User: The target is bacterial ferrous iron transport protein A: MENEAGEKRMPLTRLPEKKRAKVVEITGGAHLRDKLMGMGVYAGRELLKLSCIGLRGPVVVKTGRSVVAIGYGMAGKITVEAL

The starting antibody Fv, with heavy (HC) and light (LC) chains each numbered sequentially, is: VH: QVQLQQSGPRLVRPSQTLSLTCAISGDSSSEGFELVSWIRQSPSRGLEWLGRTISHFLGNNDYAVSVKSRITVNPDTSRNQFTLQLNSVTPEDTALYYCAREKFVNRKLFLAYWGQGTLVTVSS VL: QSALTQPASVSGSPGQSITISCTGTSSDGGRLGGVSWYQQHPDKAPKVLLYDVSKRPSGVSSRFSGSKSGNTASLTISGLQAEDQADYHCSSQGSNDRLVFGGGTKLTVL

Co-folded model of the target and the binder:
Amino acid sequence: MENEAGEKRMPLTRLPEKKRAKVVEITGGAHLRDKLMGMGVYAGRELLKLSCIGLRGPVVVKTGRSVVAIGYGMAGKITVEAL
Amino acid sequence: QVQLQQSGPRLVRPSQTLSLTCAISGDSSSEGFELVSWIRQSPSRGLEWLGRTISHFLGNNDYAVSVKSRITVNPDTSRNQFTLQLNSVTPEDTALYYCAREKFVNRKLFLAYWGQGTLVTVSS
Amino acid sequence: QSALTQPASVSGSPGQSITISCTGTSSDGGRLGGVSWYQQHPDKAPKVLLYDVSKRPSGVSSRFSGSKSGNTASLTISGLQAEDQADYHCSSQGSNDRLVFGGGTKLTVL
């Protein structure tokens, strides 16, 4: 698979709302990865982007039955592949 | 129906840590999480936004630059509470402290529900 | 000092309309963003009147209206009533979703 309109892989911050994606990579250190994993966000996991709160606020995602708000800066460190 | 109940001491000595608690009751949050601002009010400075935190949130809390080095706000989801800590206080931190539940409509923010206020005096 | 400038006080008589201004005191980051207005009676917490310049939350009287032109927002109270005597605060939502407040305006109803 390649880029569609050039980009199936992108930061979570650029994924359209209501779009499903698979987590490809999390950059930002082991502490961030561990905390995200504890909330169900890890490489290979499918998620649904629900919304972005405010003008540059948290990105809200759904992973299975859980809903998690991820800060904008940290969401930019999560690379996803649109499904 | 949403109510915010504040608690905490009314007198704090200079150089100590101010600690306040805000408990939220009433309707459950629409997304399973709460967004809470802390605001203070004094005659000389008026209303001053201090910061926000979110329950079920992974990220850095937003704090006003003026207090960023001294402030921490933490959720306690098991008790549906939020705690404000402001370190190294001086008499200039004397103010009426509020917590408020944030609401976003089409990305536009307002403070929909406010606690009753806690007057904190910093004095020897 | 406040990032937003409001007049310190305004007054009006019952039945009149009054307007309270809120102006960004900008440098680069000081542009007026999404504007909210709060009413505060003595010894009570503020209560939201308007958000996003002109939108009223449920339960707020249509006597309260808002507008924005350039870097100045306005709250207009029509049909002034004695219970409108209070402090009025504007706030602006910055691009980083941080809030700043104006210095507040004391409305006296004569």

Advisor: Every structure and effect here is a computed prediction, with no binding measurements behind it.

User: I'm tempted to drop HC Leu58Pro + LC Ser95Ile. Would I miss a better predicted binder?

Advisor: No, predicted binding declines sharply. In CDR-H2, Leu58 nestles against target Lys35, Leu36 and Met39 and forms backbone hydrogen bonds with Ala69 and Gly71; Ser95 in CDR-L3 only grazes the target. The variant has no reliable pose, plausibly because proline lacks the backbone NH for such pairing.

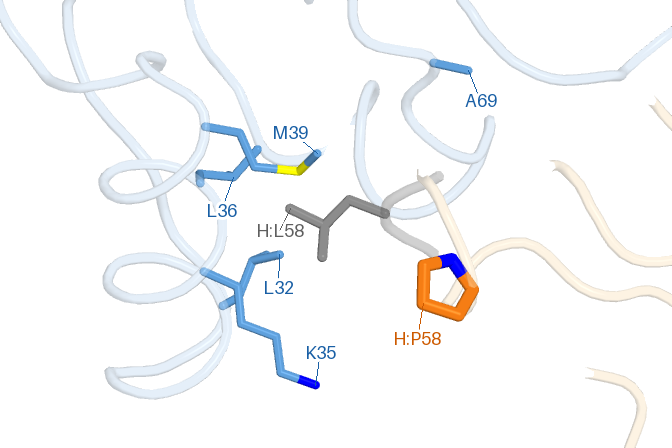
HC Leu58Pro is overlaid on the template's pose, old side chain gray and new orange, with target Lys35, Leu36 and Met39 in blue. Each close-up shows one of several predicted models, with close polar atoms joined by dashes; a bond that most other predictions lack is treated as absent in the text.

User: Quick question: does HC Gly59Arg + HC Arg107Leu improve predicted binding?

Advisor: No, it comes out far worse, with no settled pose. Leucine cannot replace the salt bridge from Arg107 in CDR-H3 to target Glu17. Arginine may also crowd the spot where HC Gly59 skims target Gly71 and Met74.

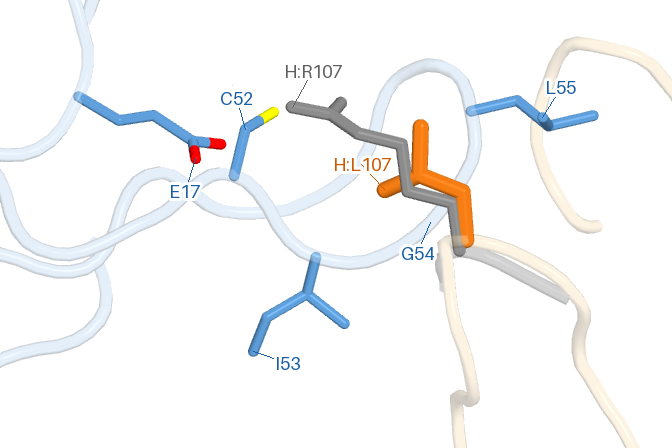
HC Arg107Leu is overlaid near target Glu17, Cys52 and Gly54.

User: Does modelled binding get worse or better with HC Leu35Phe + HC Leu58Trp?

Advisor: Worse, most likely. Leu35 in CDR-H1 rests on target Ile53, and HC Leu58 against a target helix. Either larger ring could be hard to fit, though the pose is too uncertain to tell.

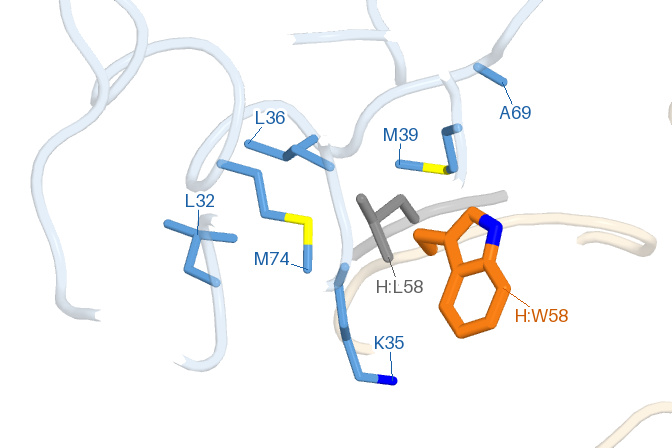
HC Leu58Trp appears beside target Lys35, Leu36 and Met39.

User: Would dropping HC Phe104Asp + HC Arg107Trp cost me anything?

Advisor: No, predicted binding falls steeply, leaving no dependable pose. Phe104 in CDR-H3 covers target Ile53 and Gly54, where burying a charge may be costly, and tryptophan forfeits the salt bridge.

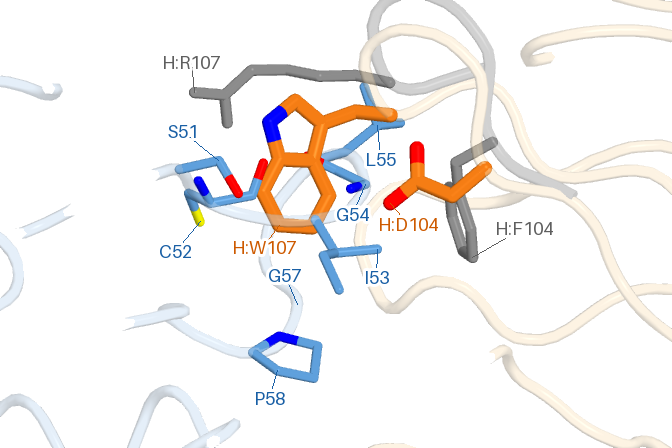
HC Phe104Asp + HC Arg107Trp is overlaid near target Cys52, Ile53 and Gly54.

User: Does HC Ile54Glu + HC Leu58Ile raise predicted affinity?

Advisor: No, it drops a long way, and the placement is unclear. Ile54 in CDR-H2 leans on target Pro58, a nonpolar surface that probably suits glutamate poorly, but the other swap could contribute.

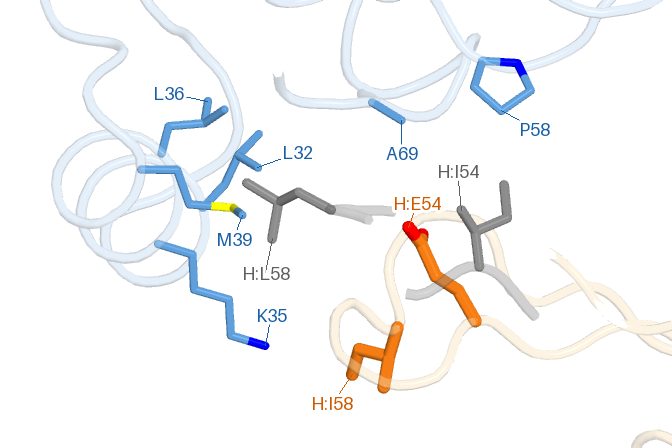
HC Ile54Glu + HC Leu58Ile is overlaid near target Pro58, Leu36 and Met39.

User: Is predicted binding worse or better with HC Arg107His + LC Ser95Leu?

Advisor: Most likely neither. Histidine loses the salt bridge but hydrogen-bonds to the backbone of target Cys52 and Gly54, which may compensate. LC Leu95 finds no lasting partner, and CDR-L3 loses some contact with target Leu55 and Arg56. The template stays.

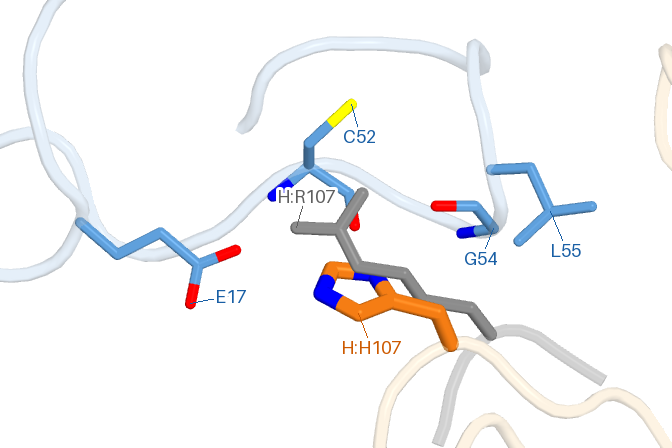
HC Arg107His is shown with target Glu17, Cys52 and Gly54.

User: If I drop HC Phe57Met + HC Asn60Tyr, do I miss a gain?

Advisor: No, it is predicted to bind about the same. HC Phe57 lies against target Pro58, Ala69 and Gly71, whereas methionine only brushes Ala69. Tyrosine brings previously idle HC position 60 onto target Pro58, perhaps offsetting that loss.

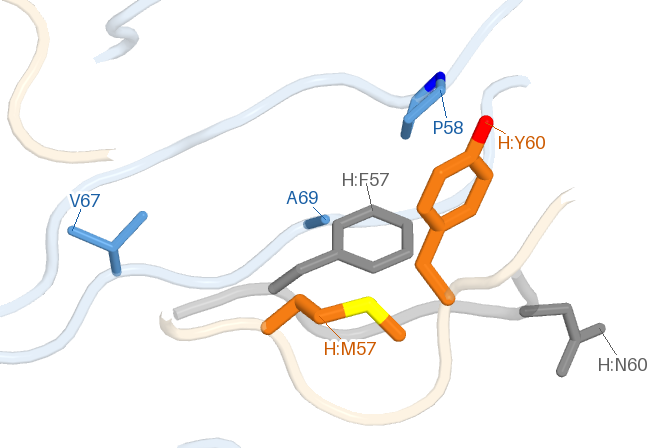
HC Phe57Met + HC Asn60Tyr appears near target Pro58 and Ala69, with the template overlaid.

User: Does HC Arg107Phe + LC Ser95Pro strengthen modelled binding?

Advisor: No, it weakens it, and no clear pose emerges. Phenylalanine lacks the side-chain hydrogen bonding that arginine and histidine offer target Gly54, while proline might distort CDR-L3.

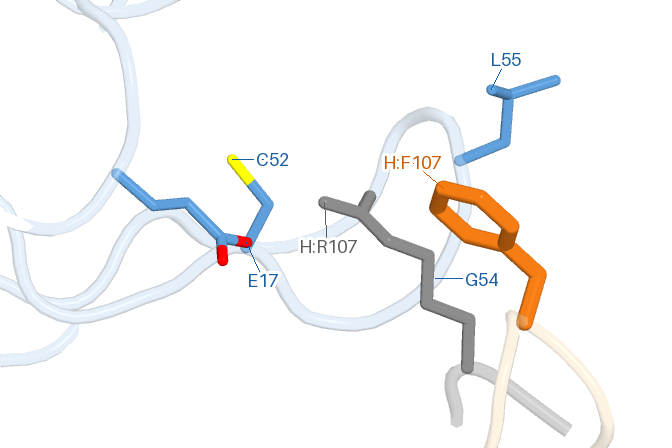
HC Arg107Phe is drawn with target Glu17, Cys52 and Gly54.

User: Which way does predicted binding go with HC Glu31Met + HC Phe104Asn?

Advisor: Far better, most likely, so this becomes the template. In CDR-H1, Met31 settles on target Leu50, which glutamate only grazes. HC Asn104 keeps phenylalanine's contact with target Ile53 and adds hydrogen bonds to the Cys52 and Gly54 backbone, suggesting a neutral amide suits this loop. Nearby packing shifts too, with HC Ile54 and Leu109 gaining contacts and HC Leu35 losing its own. Neither swap is isolated.

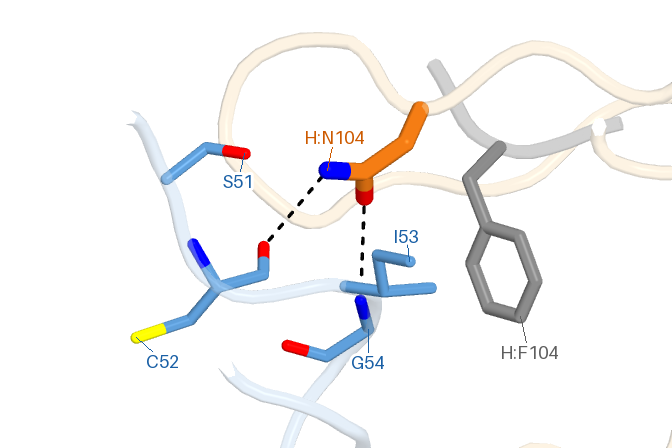
HC Phe104Asn sits beside target Cys52, Ile53 and Gly54.

User: Can I drop HC Leu58Thr + LC Asp97Leu from the panel?

Advisor: Yes, predicted binding declines greatly, without a trustworthy pose. Threonine may be too polar for target Leu36, Met39 and Met74. In CDR-L3, Asp97 hydrogen-bonds to the backbone of target Leu55, Arg56 and Gly57, which a leucine side chain cannot do.

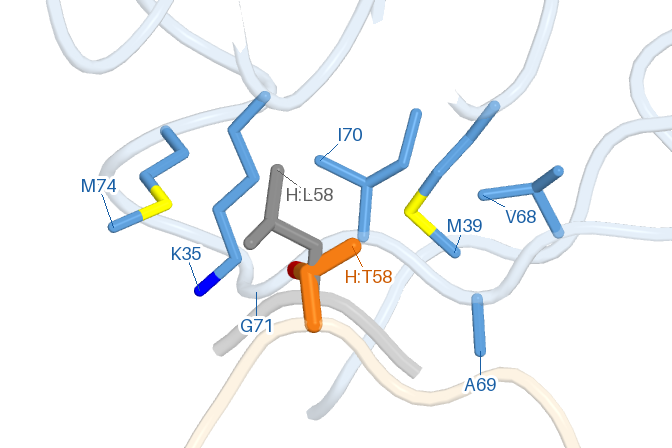
HC Leu58Thr is shown near target Met39, Ala69 and Met74.

User: Quick one: does HC Leu58Pro + HC Asn104Thr help?

Advisor: No, modelled binding is far worse and the pose unresolved. Proline again may disrupt backbone pairing, and threonine may not reach target Cys52 and Gly54 as asparagine does.

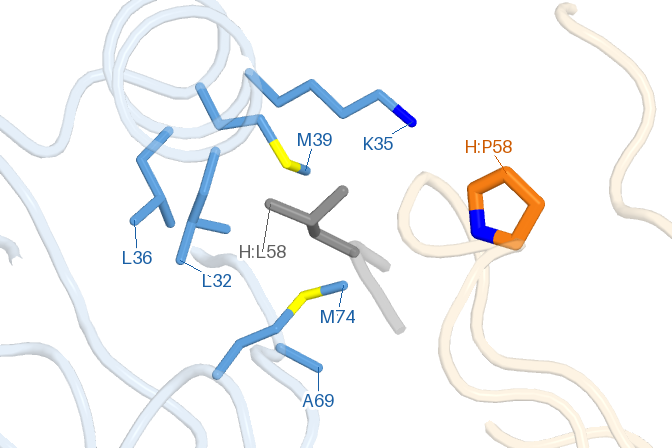
HC Leu58Pro is overlaid near target Leu36, Met39 and Ala69.

User: Is HC Leu58Tyr + LC Ser95Asp expected to bind worse or better?

Advisor: Much worse, with no convincing placement. Tyrosine may overfill leucine's niche by target Leu36 and Met39. LC Ser95 makes only glancing contact, but a charge there could still matter.

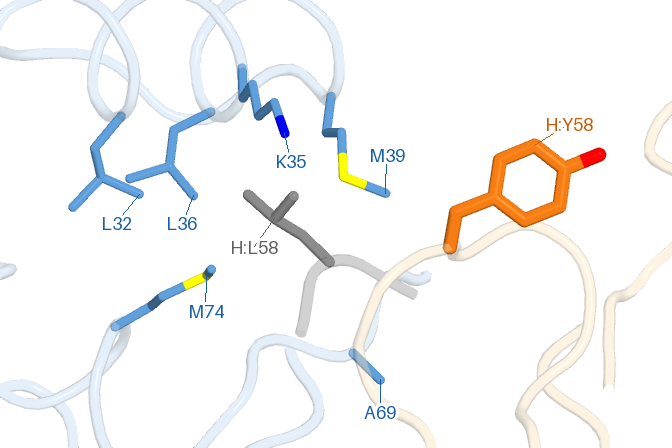
HC Leu58Tyr is overlaid near target Leu36, Met39 and Met74.

User: I'm tempted to drop HC Met31Glu + HC Phe33Tyr. Would I miss anything?

Advisor: Yes, keep it; it is predicted to bind better and becomes the template. The restored HC Glu31 trades packing against target Leu50 for a hydrogen bond to Ser51. Tyr33 in CDR-H1 retains target Ile53 and Val60 but loses Val67. The earlier gain therefore seems not to require methionine.

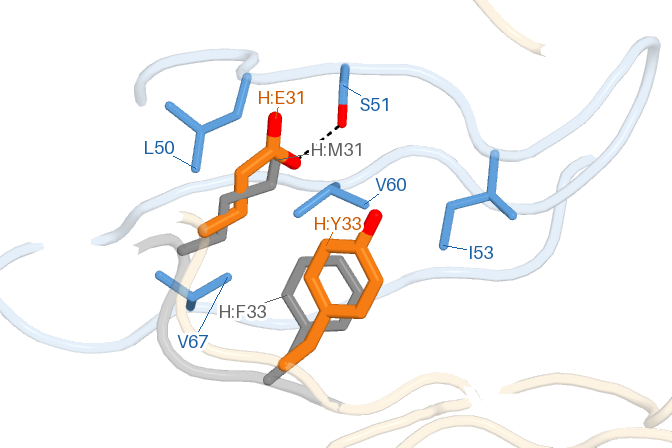
HC Met31Glu + HC Phe33Tyr appears with target Leu50, Ser51, Ile53 and Val60.

User: Does HC Tyr33Ile + LC Asp97Asn improve predicted binding?

Advisor: Yes, it goes up, and both swaps join the template. HC position 33 moves from target Ile53 and Val60 to the strand residues Val67 and Val68, a plausible aliphatic match, while HC Leu35 regains target Ile53. LC Asn97 keeps the hydrogen bond to target Leu55's backbone but loses that to Arg56. Either swap could drive the gain.

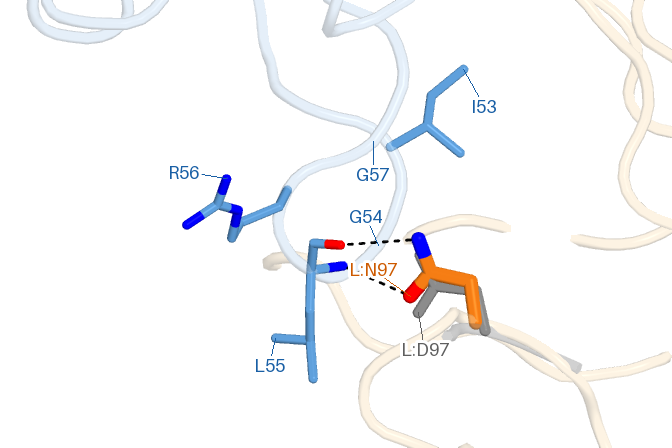
LC Asp97Asn is drawn beside target Gly54, Leu55 and Arg56.

User: Does modelled binding get worse or better with HC Leu58Val + LC Ser95Val?

Advisor: Most likely neither, so the template stays. HC Val58 loses target Met74 but preserves the other helix contacts and backbone pairing; LC Val95, like serine, merely brushes target Leu55. Branching near the backbone is thus unlikely to explain the isoleucine and threonine variants by itself.

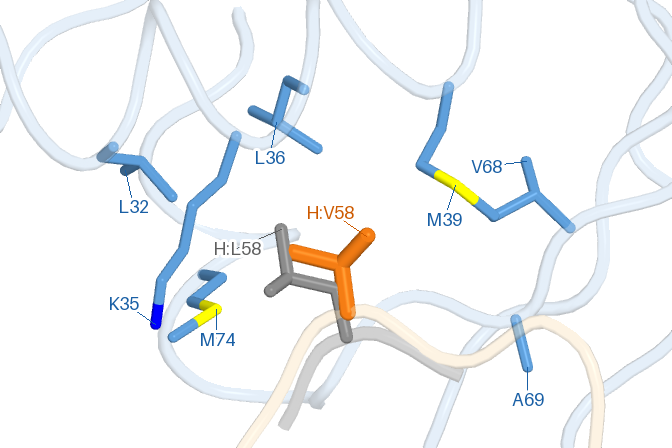
HC Leu58Val appears near target Lys35, Leu36 and Met39.

User: Would dropping HC Gly59Val + HC Leu109Asp mean missing a gain?

Advisor: No, predicted binding falls heavily and the pose becomes uncertain. Valine may crowd target Gly71 and Met74, while aspartate puts a charge where Leu109 in CDR-H3 covers target Gly54.

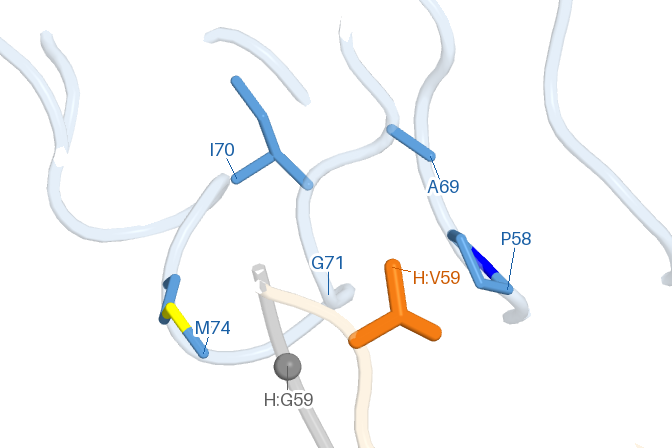
HC Gly59Val is shown with target Ala69, Gly71 and Met74.

User: Which design ranks highest, and what does this target want?

Advisor: HC Phe33Ile + HC Phe104Asn + LC Asp97Asn leads, predicted to bind far better than the start: VH: QVQLQQSGPRLVRPSQTLSLTCAISGDSSSEGIELVSWIRQSPSRGLEWLGRTISHFLGNNDYAVSVKSRITVNPDTSRNQFTLQLNSVTPEDTALYYCAREKNVNRKLFLAYWGQGTLVTVSS VL: QSALTQPASVSGSPGQSITISCTGTSSDGGRLGGVSWYQQHPDKAPKVLLYDVSKRPSGVSSRFSGSKSGNTASLTISGLQAEDQADYHCSSQGSNNRLVFGGGTKLTVL

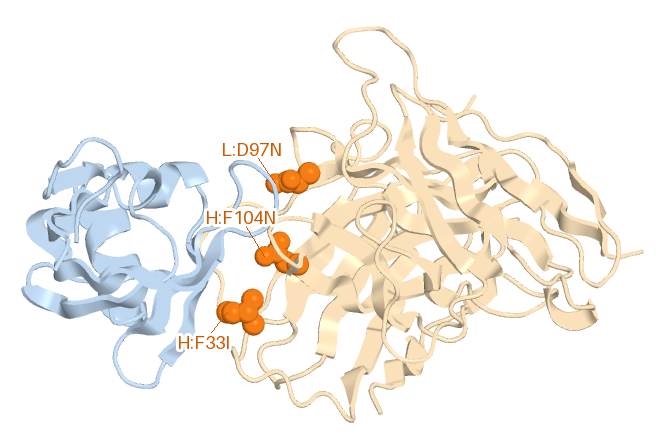
The final complex shows the target pale blue, the binder pale orange and side chains differing from the start as orange spheres.

The predictions favor backbone pairing from HC His56 and Leu58 to target Ala69 and Gly71, with leucine or valine at HC 58 against the helix. Hydrophobic HC Ile33, Leu35, Ile54, Phe57 and Leu109 supply the surrounding packing.

Along target Cys52 to Leu55, they favor side chains that hydrogen-bond to backbone: asparagine at HC 104, asparagine or aspartate at LC 97, and at HC 107 either histidine or arginine, which in the final design pairs with target Glu17 instead.

Because swaps come in pairs, the cautions are inferences: avoid proline, threonine or large rings at HC 58, bulk at HC 59, acids at HC 54, 104 and 109, and hydrophobic replacements at HC 107 or LC 97.